# Sequence variants of a nanobody against a PPOX class F420-dependent enzyme

The target was a PPOX class F420-dependent enzyme.

Target sequence: MNITKEAIEILEGENFASLATVNIDGSPQVSVVWIDYKDNHILINTAKDRIKTNNMERDPRVSISVTDAKNPYYQITFKGIVKNISESNADEHIHSLAKKYLNQDKYPISNKETRVIVSIKPMTFYVMK

Starting nanobody, numbered sequentially along the chain: EVQLVESGGGLVQPGGSLRLSCAASGFAFELFEMSWVRQAPGKGLEWIGRIKADGTTYYNPSLKSLVTISRDNSKNTLYLQMNSLRAEDTATYYCARKLLILSKKPSPKNYYWGQGTTVTVSS

Folding the sequences together gives this model.
Amino acid sequence: MNITKEAIEILEGENFASLATVNIDGSPQVSVVWIDYKDNHILINTAKDRIKTNNMERDPRVSISVTDAKNPYYQITFKGIVKNISESNADEHIHSLAKKYLNQDKYPISNKETRVIVSIKPMTFYVMK
Amino acid sequence: EVQLVESGGGLVQPGGSLRLSCAASGFAFELFEMSWVRQAPGKGLEWIGRIKADGTTYYNPSLKSLVTISRDNSKNTLYLQMNSLRAEDTATYYCARKLLILSKKPSPKNYYWGQGTTVTVSS
Repeated sequence: MNITKEAIEILEGENFASLATVNIDGSPQVSVVWIDYKDNHILINTAKDRIKTNNMERDPRVSISVTDAKNPYYQITFKGIVKNISESNADEHIHSLAKKYLNQDKYPISNKETRVIVSIKPMTFYVMK
Repeated sequence: EVQLVESGGGLVQPGGSLRLSCAASGFAFELFEMSWVRQAPGKGLEWIGRIKADGTTYYNPSLKSLVTISRDNSKNTLYLQMNSLRAEDTATYYCARKLLILSKKPSPKNYYWGQGTTVTVSS
């Protein structure tokens, strides 16, 4: 799928996203996440053993809603499939997101958590302006 | 809980055919690539092939003329058809699903495994 320049710009901006995952009983779970876009994938940073992480390992179907921070009527909704959940470079990635969203060089990573990057291939998307 | 249960193994004569099944549960089977792997007595794991969610198959070149992998997403079942069996095909046959949460190194720990089903080819 070819993602538009507009969709890439909203993913790269300081916009909060709502990530929907599927619980074991089929019910939805939604959480607010930081995102970016790299190598044709939407990237989320989270930790192992979180509800969303376990949901995605079992069922890789996700939906992501991103609303422009300056215009609440400008939204993009993606349907995506999780392709991998990797520890590789995950600490560097959450630090980069902290710079993007908080203008801080470091994110305070707990010594009790293992960070992971979730790579999501966008399958379809819808733009509302 | 991810579960994979193989069946269909047994004793077969050289030149015979056998179809193995793998019943999957506890995950969205239709969205995952699945693999068949075998282990001959006293040997390491040998990859047979894999089938993508869209049905595209990839085979170990040394086995590609002897095996066919298929899936039935409505039954959450993976199949391995084997033909022209030889004594060297005696092995335990496993179905496997790759974890989405991966360590950096390729490893058997990066897969969910079934218990295996044993095929014995004897003259």

All structures and changes in binding described here were predicted by computation, and none was measured.

## 1. Leu100Asn

The change Leu100Asn, in the binder's CDR3, was expected to give a weaker binder than the starting design. Leu100 had rested against target Glu57, Val82 and Ile85, while its backbone hydrogen-bonded to Glu57 and to the backbone of Ile85. The variant could not be placed reliably on the target. Asparagine is close to leucine in size, but its polar amide probably suited this hydrophobic patch poorly.

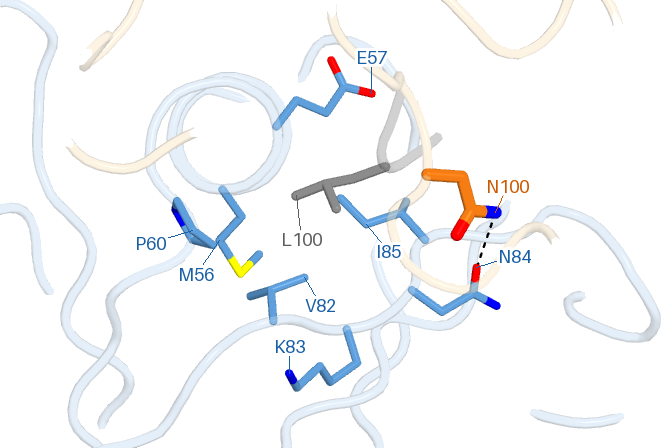
Leu100Asn, with the old side chain in gray, the new one in orange and target residues, including Glu57, Val82 and Ile85, in blue. Each close-up shows one of several predicted models, with close polar atoms joined by dashes; the text goes by what most predictions agree on, which may be fewer bonds.

## 2. Leu100Ser

With Leu100Ser, the nanobody was predicted to bind worse than the start, which remained the running best. No dependable binding geometry emerged. A short, polar serine would offer target Val82 and Ile85 little of the nonpolar surface that leucine had supplied.

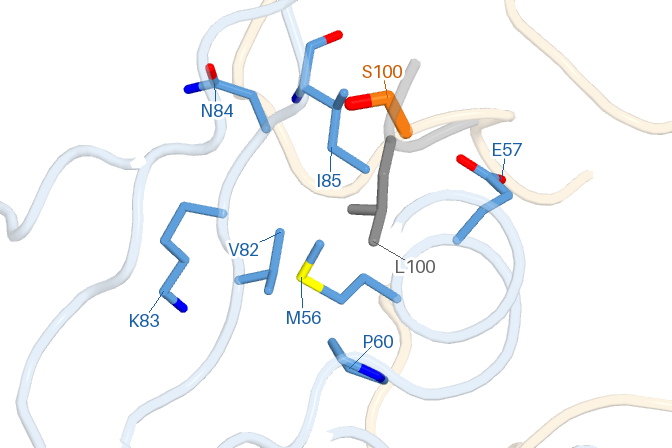
Leu100Ser, laid onto the earlier design's pose, near target Glu57, Val82 and Ile85.

## 3. Phe32Trp and Ile101Met

Together, Phe32Trp in CDR1 and Ile101Met in CDR3 were expected to hurt binding. In the running best, binder Phe32 lay against target Arg58 and Pro60. Binder Ile101 contacted target Glu57 and Ile85, and its backbone hydrogen-bonded to Glu57. A bulkier ring or a more flexible chain might have disturbed this fit, but the variant's placement was uncertain and neither change could be blamed individually.

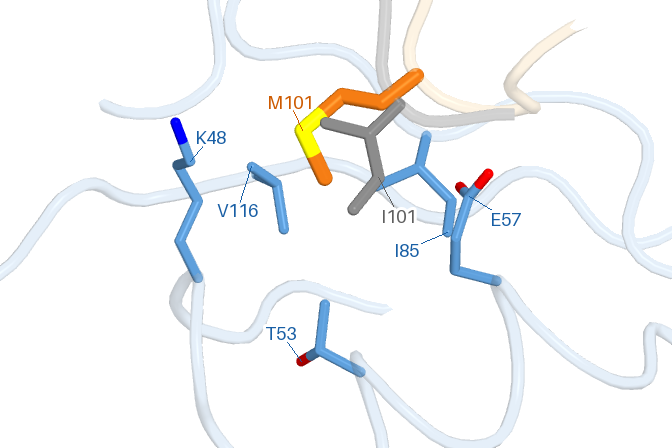
Ile101Met beside target Lys48, Thr53, Glu57, Ile85 and Val116.

## 4. Phe32Tyr

The Phe32Tyr variant was less likely to bind than the running best, by the model. Tyrosine added only a hydroxyl to the ring that had met target Arg58 and Pro60, yet no trustworthy complex resulted. The site may have lacked room for that group, or a partner to offset the cost of burying it.

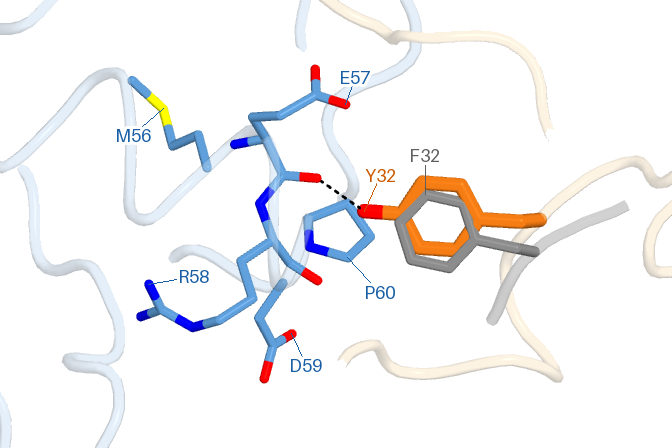
Phe32Tyr alongside the target stretch from Met56 to Pro60.

## 5. Phe32Lys

Phe32Lys was expected to make a weaker binder than the running best. The modelled arrangement was too doubtful to assign new contacts. Lysine removed the hydrophobic ring from target Pro60 and would bring a positive charge near target Arg58, both plausible penalties.

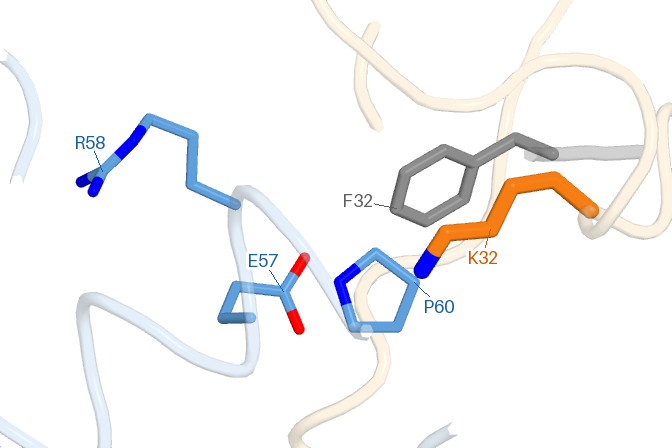
Phe32Lys with target Glu57, Arg58 and Pro60.

## 6. Arg97His

A variant carrying Arg97His in CDR3 was predicted to bind worse than the running best. Binder Arg97 had formed a salt bridge with target Glu57 and a hydrogen bond to its backbone. With histidine, the nanobody had no well-defined position on the target. Being shorter and mostly uncharged at neutral pH, histidine was probably unable to reproduce those interactions.

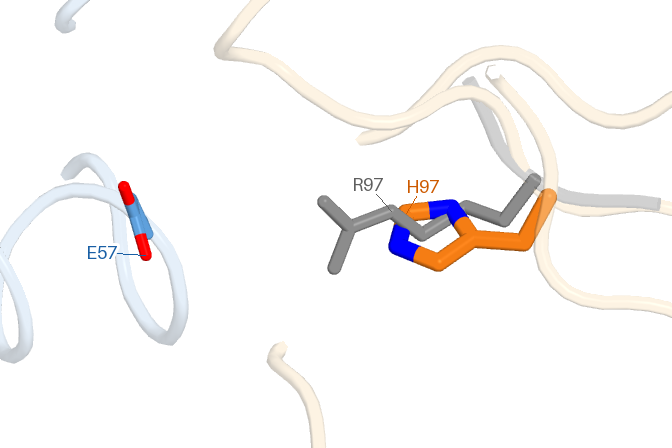
Arg97His and target Glu57.

## 7. Leu100Phe

Relative to the running best, Leu100Phe was expected to hurt. Phenylalanine preserved the hydrophobic character of the residue that had met target Glu57, Val82 and Ile85, but gave no reliable complex. Read alongside the asparagine and serine variants, this suggested that shape mattered as well as hydrophobicity, with a branched chain fitting better than a broad ring.

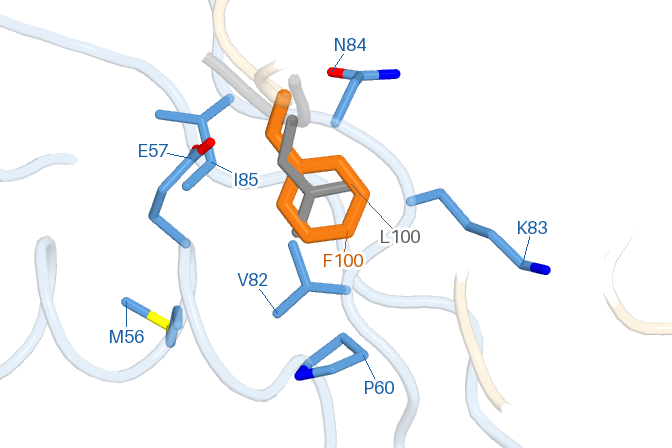
Leu100Phe among target residues including Met56, Glu57, Val82 and Ile85.

## 8. Arg97Tyr

By the model, Arg97Tyr left the nanobody less likely to bind, and the starting design was still the running best. How the variant met the target was unresolved. Tyrosine can donate a hydrogen bond, but it lacks the charge needed to replace arginine's salt bridge with target Glu57.

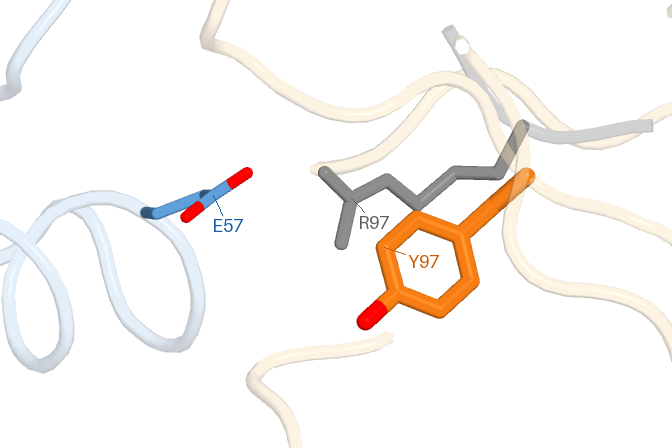
Arg97Tyr shown with target Glu57.

## 9. Leu31Tyr

With Leu31Tyr in CDR1, the nanobody was predicted to bind far better, and this variant became the running best. Binder Leu31 had contacted target Pro60 and Arg61. Tyrosine kept those contacts and also reached target Ile81. Its flat ring probably covered the proline and the arginine side chain more fully than leucine had.

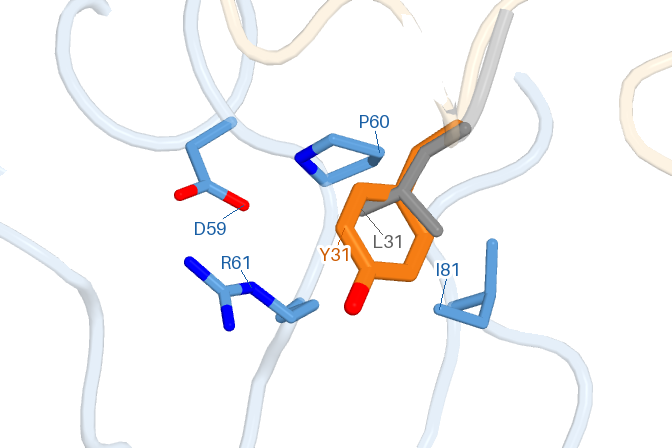
Leu31Tyr beside target Asp59, Pro60, Arg61 and Ile81.

## 10. Leu99Arg

Added to the Tyr31 design, Leu99Arg in CDR3 was expected to help, and it was carried forward. Both leucine and arginine only grazed target Glu57, so direct contacts did not explain the result. Elsewhere, binder Tyr112 gained a hydrogen bond to Glu57, while binder Tyr31 lost contact with target Ile81. A small loop adjustment, or extra positive charge near the glutamate, may have contributed.

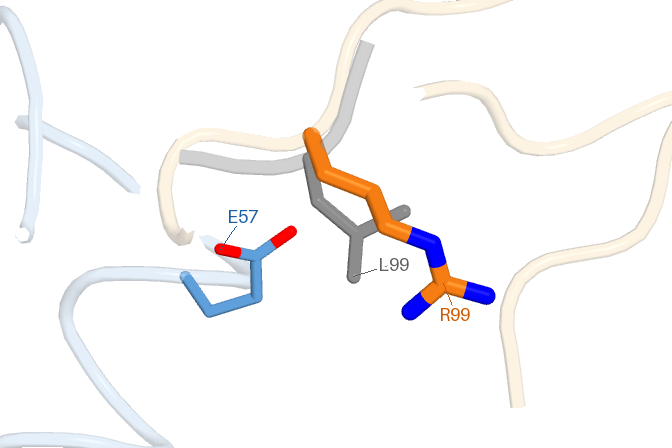
Leu99Arg near target Glu57.

## 11. Ala28Ile

The CDR1 variant Ala28Ile was expected to be a weaker binder than the running best, which now carried Tyr31 and Arg99. Like alanine, isoleucine made a main-chain hydrogen bond with the backbone of target Arg58 and leaned on target Asp59. Binder Tyr31 also regained target Ile81. These contacts did not account for the decline, although a β-branched residue might have strained the loop.

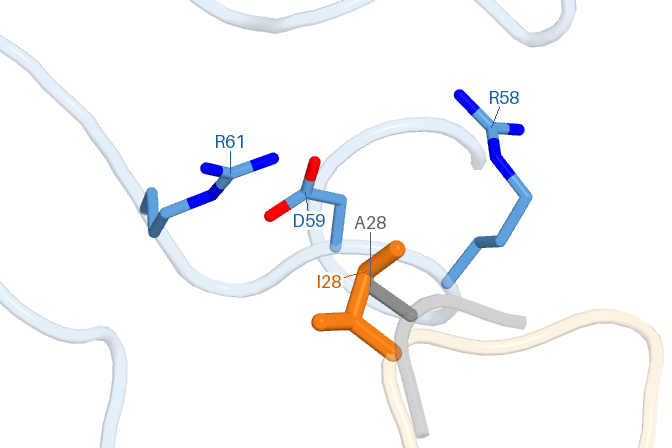
Ala28Ile with target Arg58, Asp59 and Arg61.

## 12. Arg97Thr

Arg97Thr produced a variant predicted to bind far worse than the running best. Threonine made no lasting contact with the target, giving up arginine's salt bridge and hydrogen bond to target Glu57. The backbones of binder Leu100 and Ile101 also lost their hydrogen bonds to Glu57, and Leu100 parted from target Val82.

Binder Arg99 formed its own salt bridge with Glu57, and binder Tyr31 reached target Ile81, but these gains did not compensate. Arg97 therefore appeared to help hold the neighbouring part of CDR3 in place.

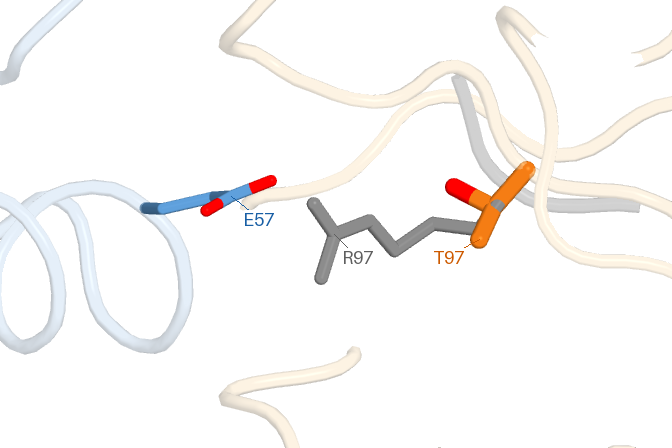
Arg97Thr and target Glu57.

## 13. Phe32Val

By the model, the Phe32Val variant was far less likely to bind than the running best. Valine still touched target Pro60 but no longer reached target Arg58. Binder Phe27 also lost Arg58, and binder Ala28 lost both its backbone hydrogen bond with that residue and its contact with target Asp59.

New interactions joined binder Ala28 to target Arg61, binder Tyr31 to target Ile81, and binder Arg97, through a hydrogen bond, to the backbone of target Arg58. The short, β-branched valine seemed to have let CDR1 settle in a less favorable position.

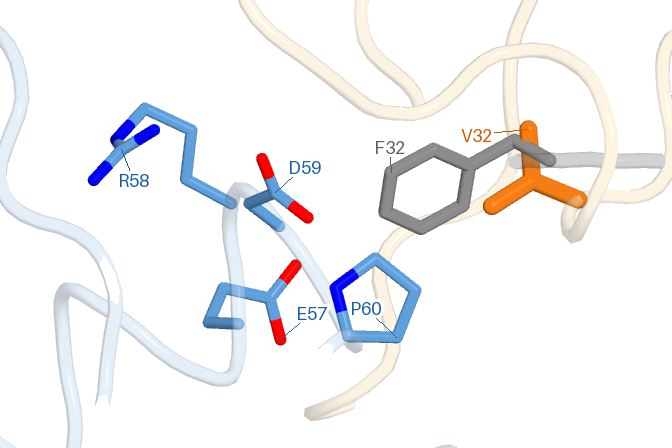
Phe32Val beside target Glu57, Arg58, Asp59 and Pro60.

## 14. Tyr31Arg and Phe32Leu

The paired CDR1 changes Tyr31Arg and Phe32Leu were expected to hurt, leaving the running best unchanged. Binder Arg31 retained tyrosine's contacts with target Pro60 and Arg61, but set its positive charge close to that of Arg61. Binder Leu32 kept target Pro60 and lost target Arg58. Charge repulsion and loss of the tyrosine ring were plausible causes, although this variant alone could not separate the two changes.

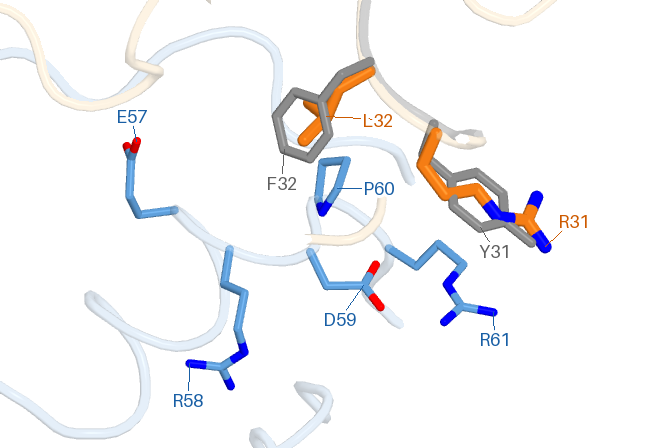
Tyr31Arg and Phe32Leu alongside the target stretch from Glu57 to Arg61.

## 15. Arg97Lys

The Arg97Lys variant was expected to be a much weaker binder than the running best. Although still positive, lysine only brushed target Glu57, making neither the salt bridge nor the hydrogen bond to its backbone. Charge alone thus seemed insufficient, and the site probably depended on the reach and hydrogen-bonding geometry of arginine's guanidinium group.

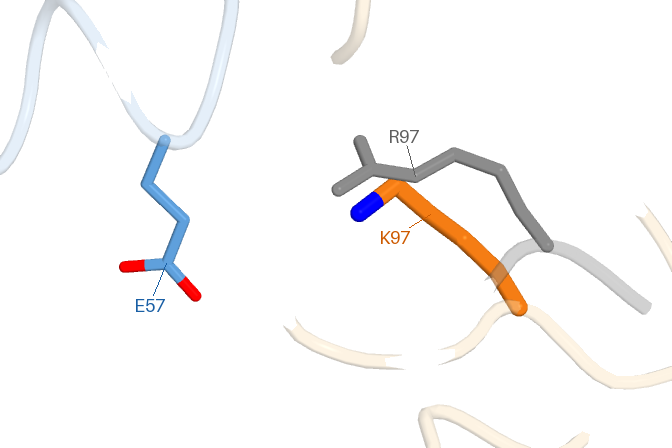
Arg97Lys shown with target Glu57.

## 16. Phe32Leu and Ser107Gly

With Phe32Leu in CDR1 and Ser107Gly in CDR3, the nanobody was predicted to bind better than the running best, and both changes were kept. Binder Leu32 contacted target Pro60 but gave up target Arg58, while binder position 107 had no persistent target contact before or after. The contacts therefore did not explain the gain, and neither change could take sole credit.

Unlike valine, leucine left the interactions of binder Phe27 and Ala28 intact, and glycine may have eased the conformation of CDR3. The result also made Tyr31Arg the likelier liability in variant 14.

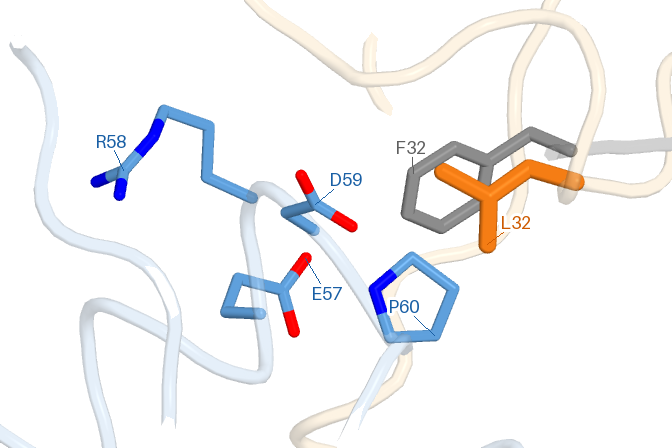
Phe32Leu beside target Glu57, Arg58, Asp59 and Pro60.

## The best design and the target's preferences

Variant 16 was the best overall. It carried Leu31Tyr, Phe32Leu, Leu99Arg and Ser107Gly, had a confidently modelled interface, and was predicted to bind far better than the start.

Final sequence: EVQLVESGGGLVQPGGSLRLSCAASGFAFEYLEMSWVRQAPGKGLEWIGRIKADGTTYYNPSLKSLVTISRDNSKNTLYLQMNSLRAEDTATYYCARKRLILSKKPGPKNYYWGQGTTVTVSS

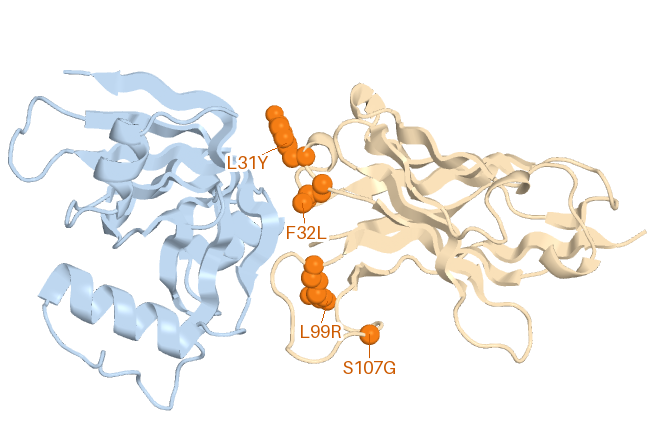
The whole final complex, with the target in pale blue, the binder in pale orange and the side chains that differ from the start as orange spheres.

In CDR3, the predictions favored interactions centred on target Glu57, which was held by binder Arg97, Tyr112 and the backbones of Leu100 and Ile101. Arginine was preferred at position 97 over every replacement tried, including lysine, and over leucine at 99. Position 100 favored leucine against target Val82 and Ile85 over polar or aromatic alternatives, with binder Leu100 and Leu102 hydrogen-bonding to the backbone of Ile85. Binder Ile101 also lay against target Thr53 and Ile85, and binder Lys104 against target Glu87, though neither position was varied alone.

In CDR1, the predictions favored close coverage of the target from Arg58 to Arg61. Binder Phe27 and a small Ala28 met Arg58, while tyrosine at binder position 31 covered Pro60 and Arg61. Position 32 accepted phenylalanine, or leucine when accompanied by Gly107, as a hydrophobic partner for target Pro60. The predictions argued against isoleucine at 28, against short, charged or hydroxyl-bearing side chains at 32 and, less certainly, against tryptophan there or a positive charge beside target Arg61. The largest predicted losses accompanied disruption of the binder's hydrogen bonds to target Glu57 or to the backbone of target Arg58, making these the interactions most worth preserving.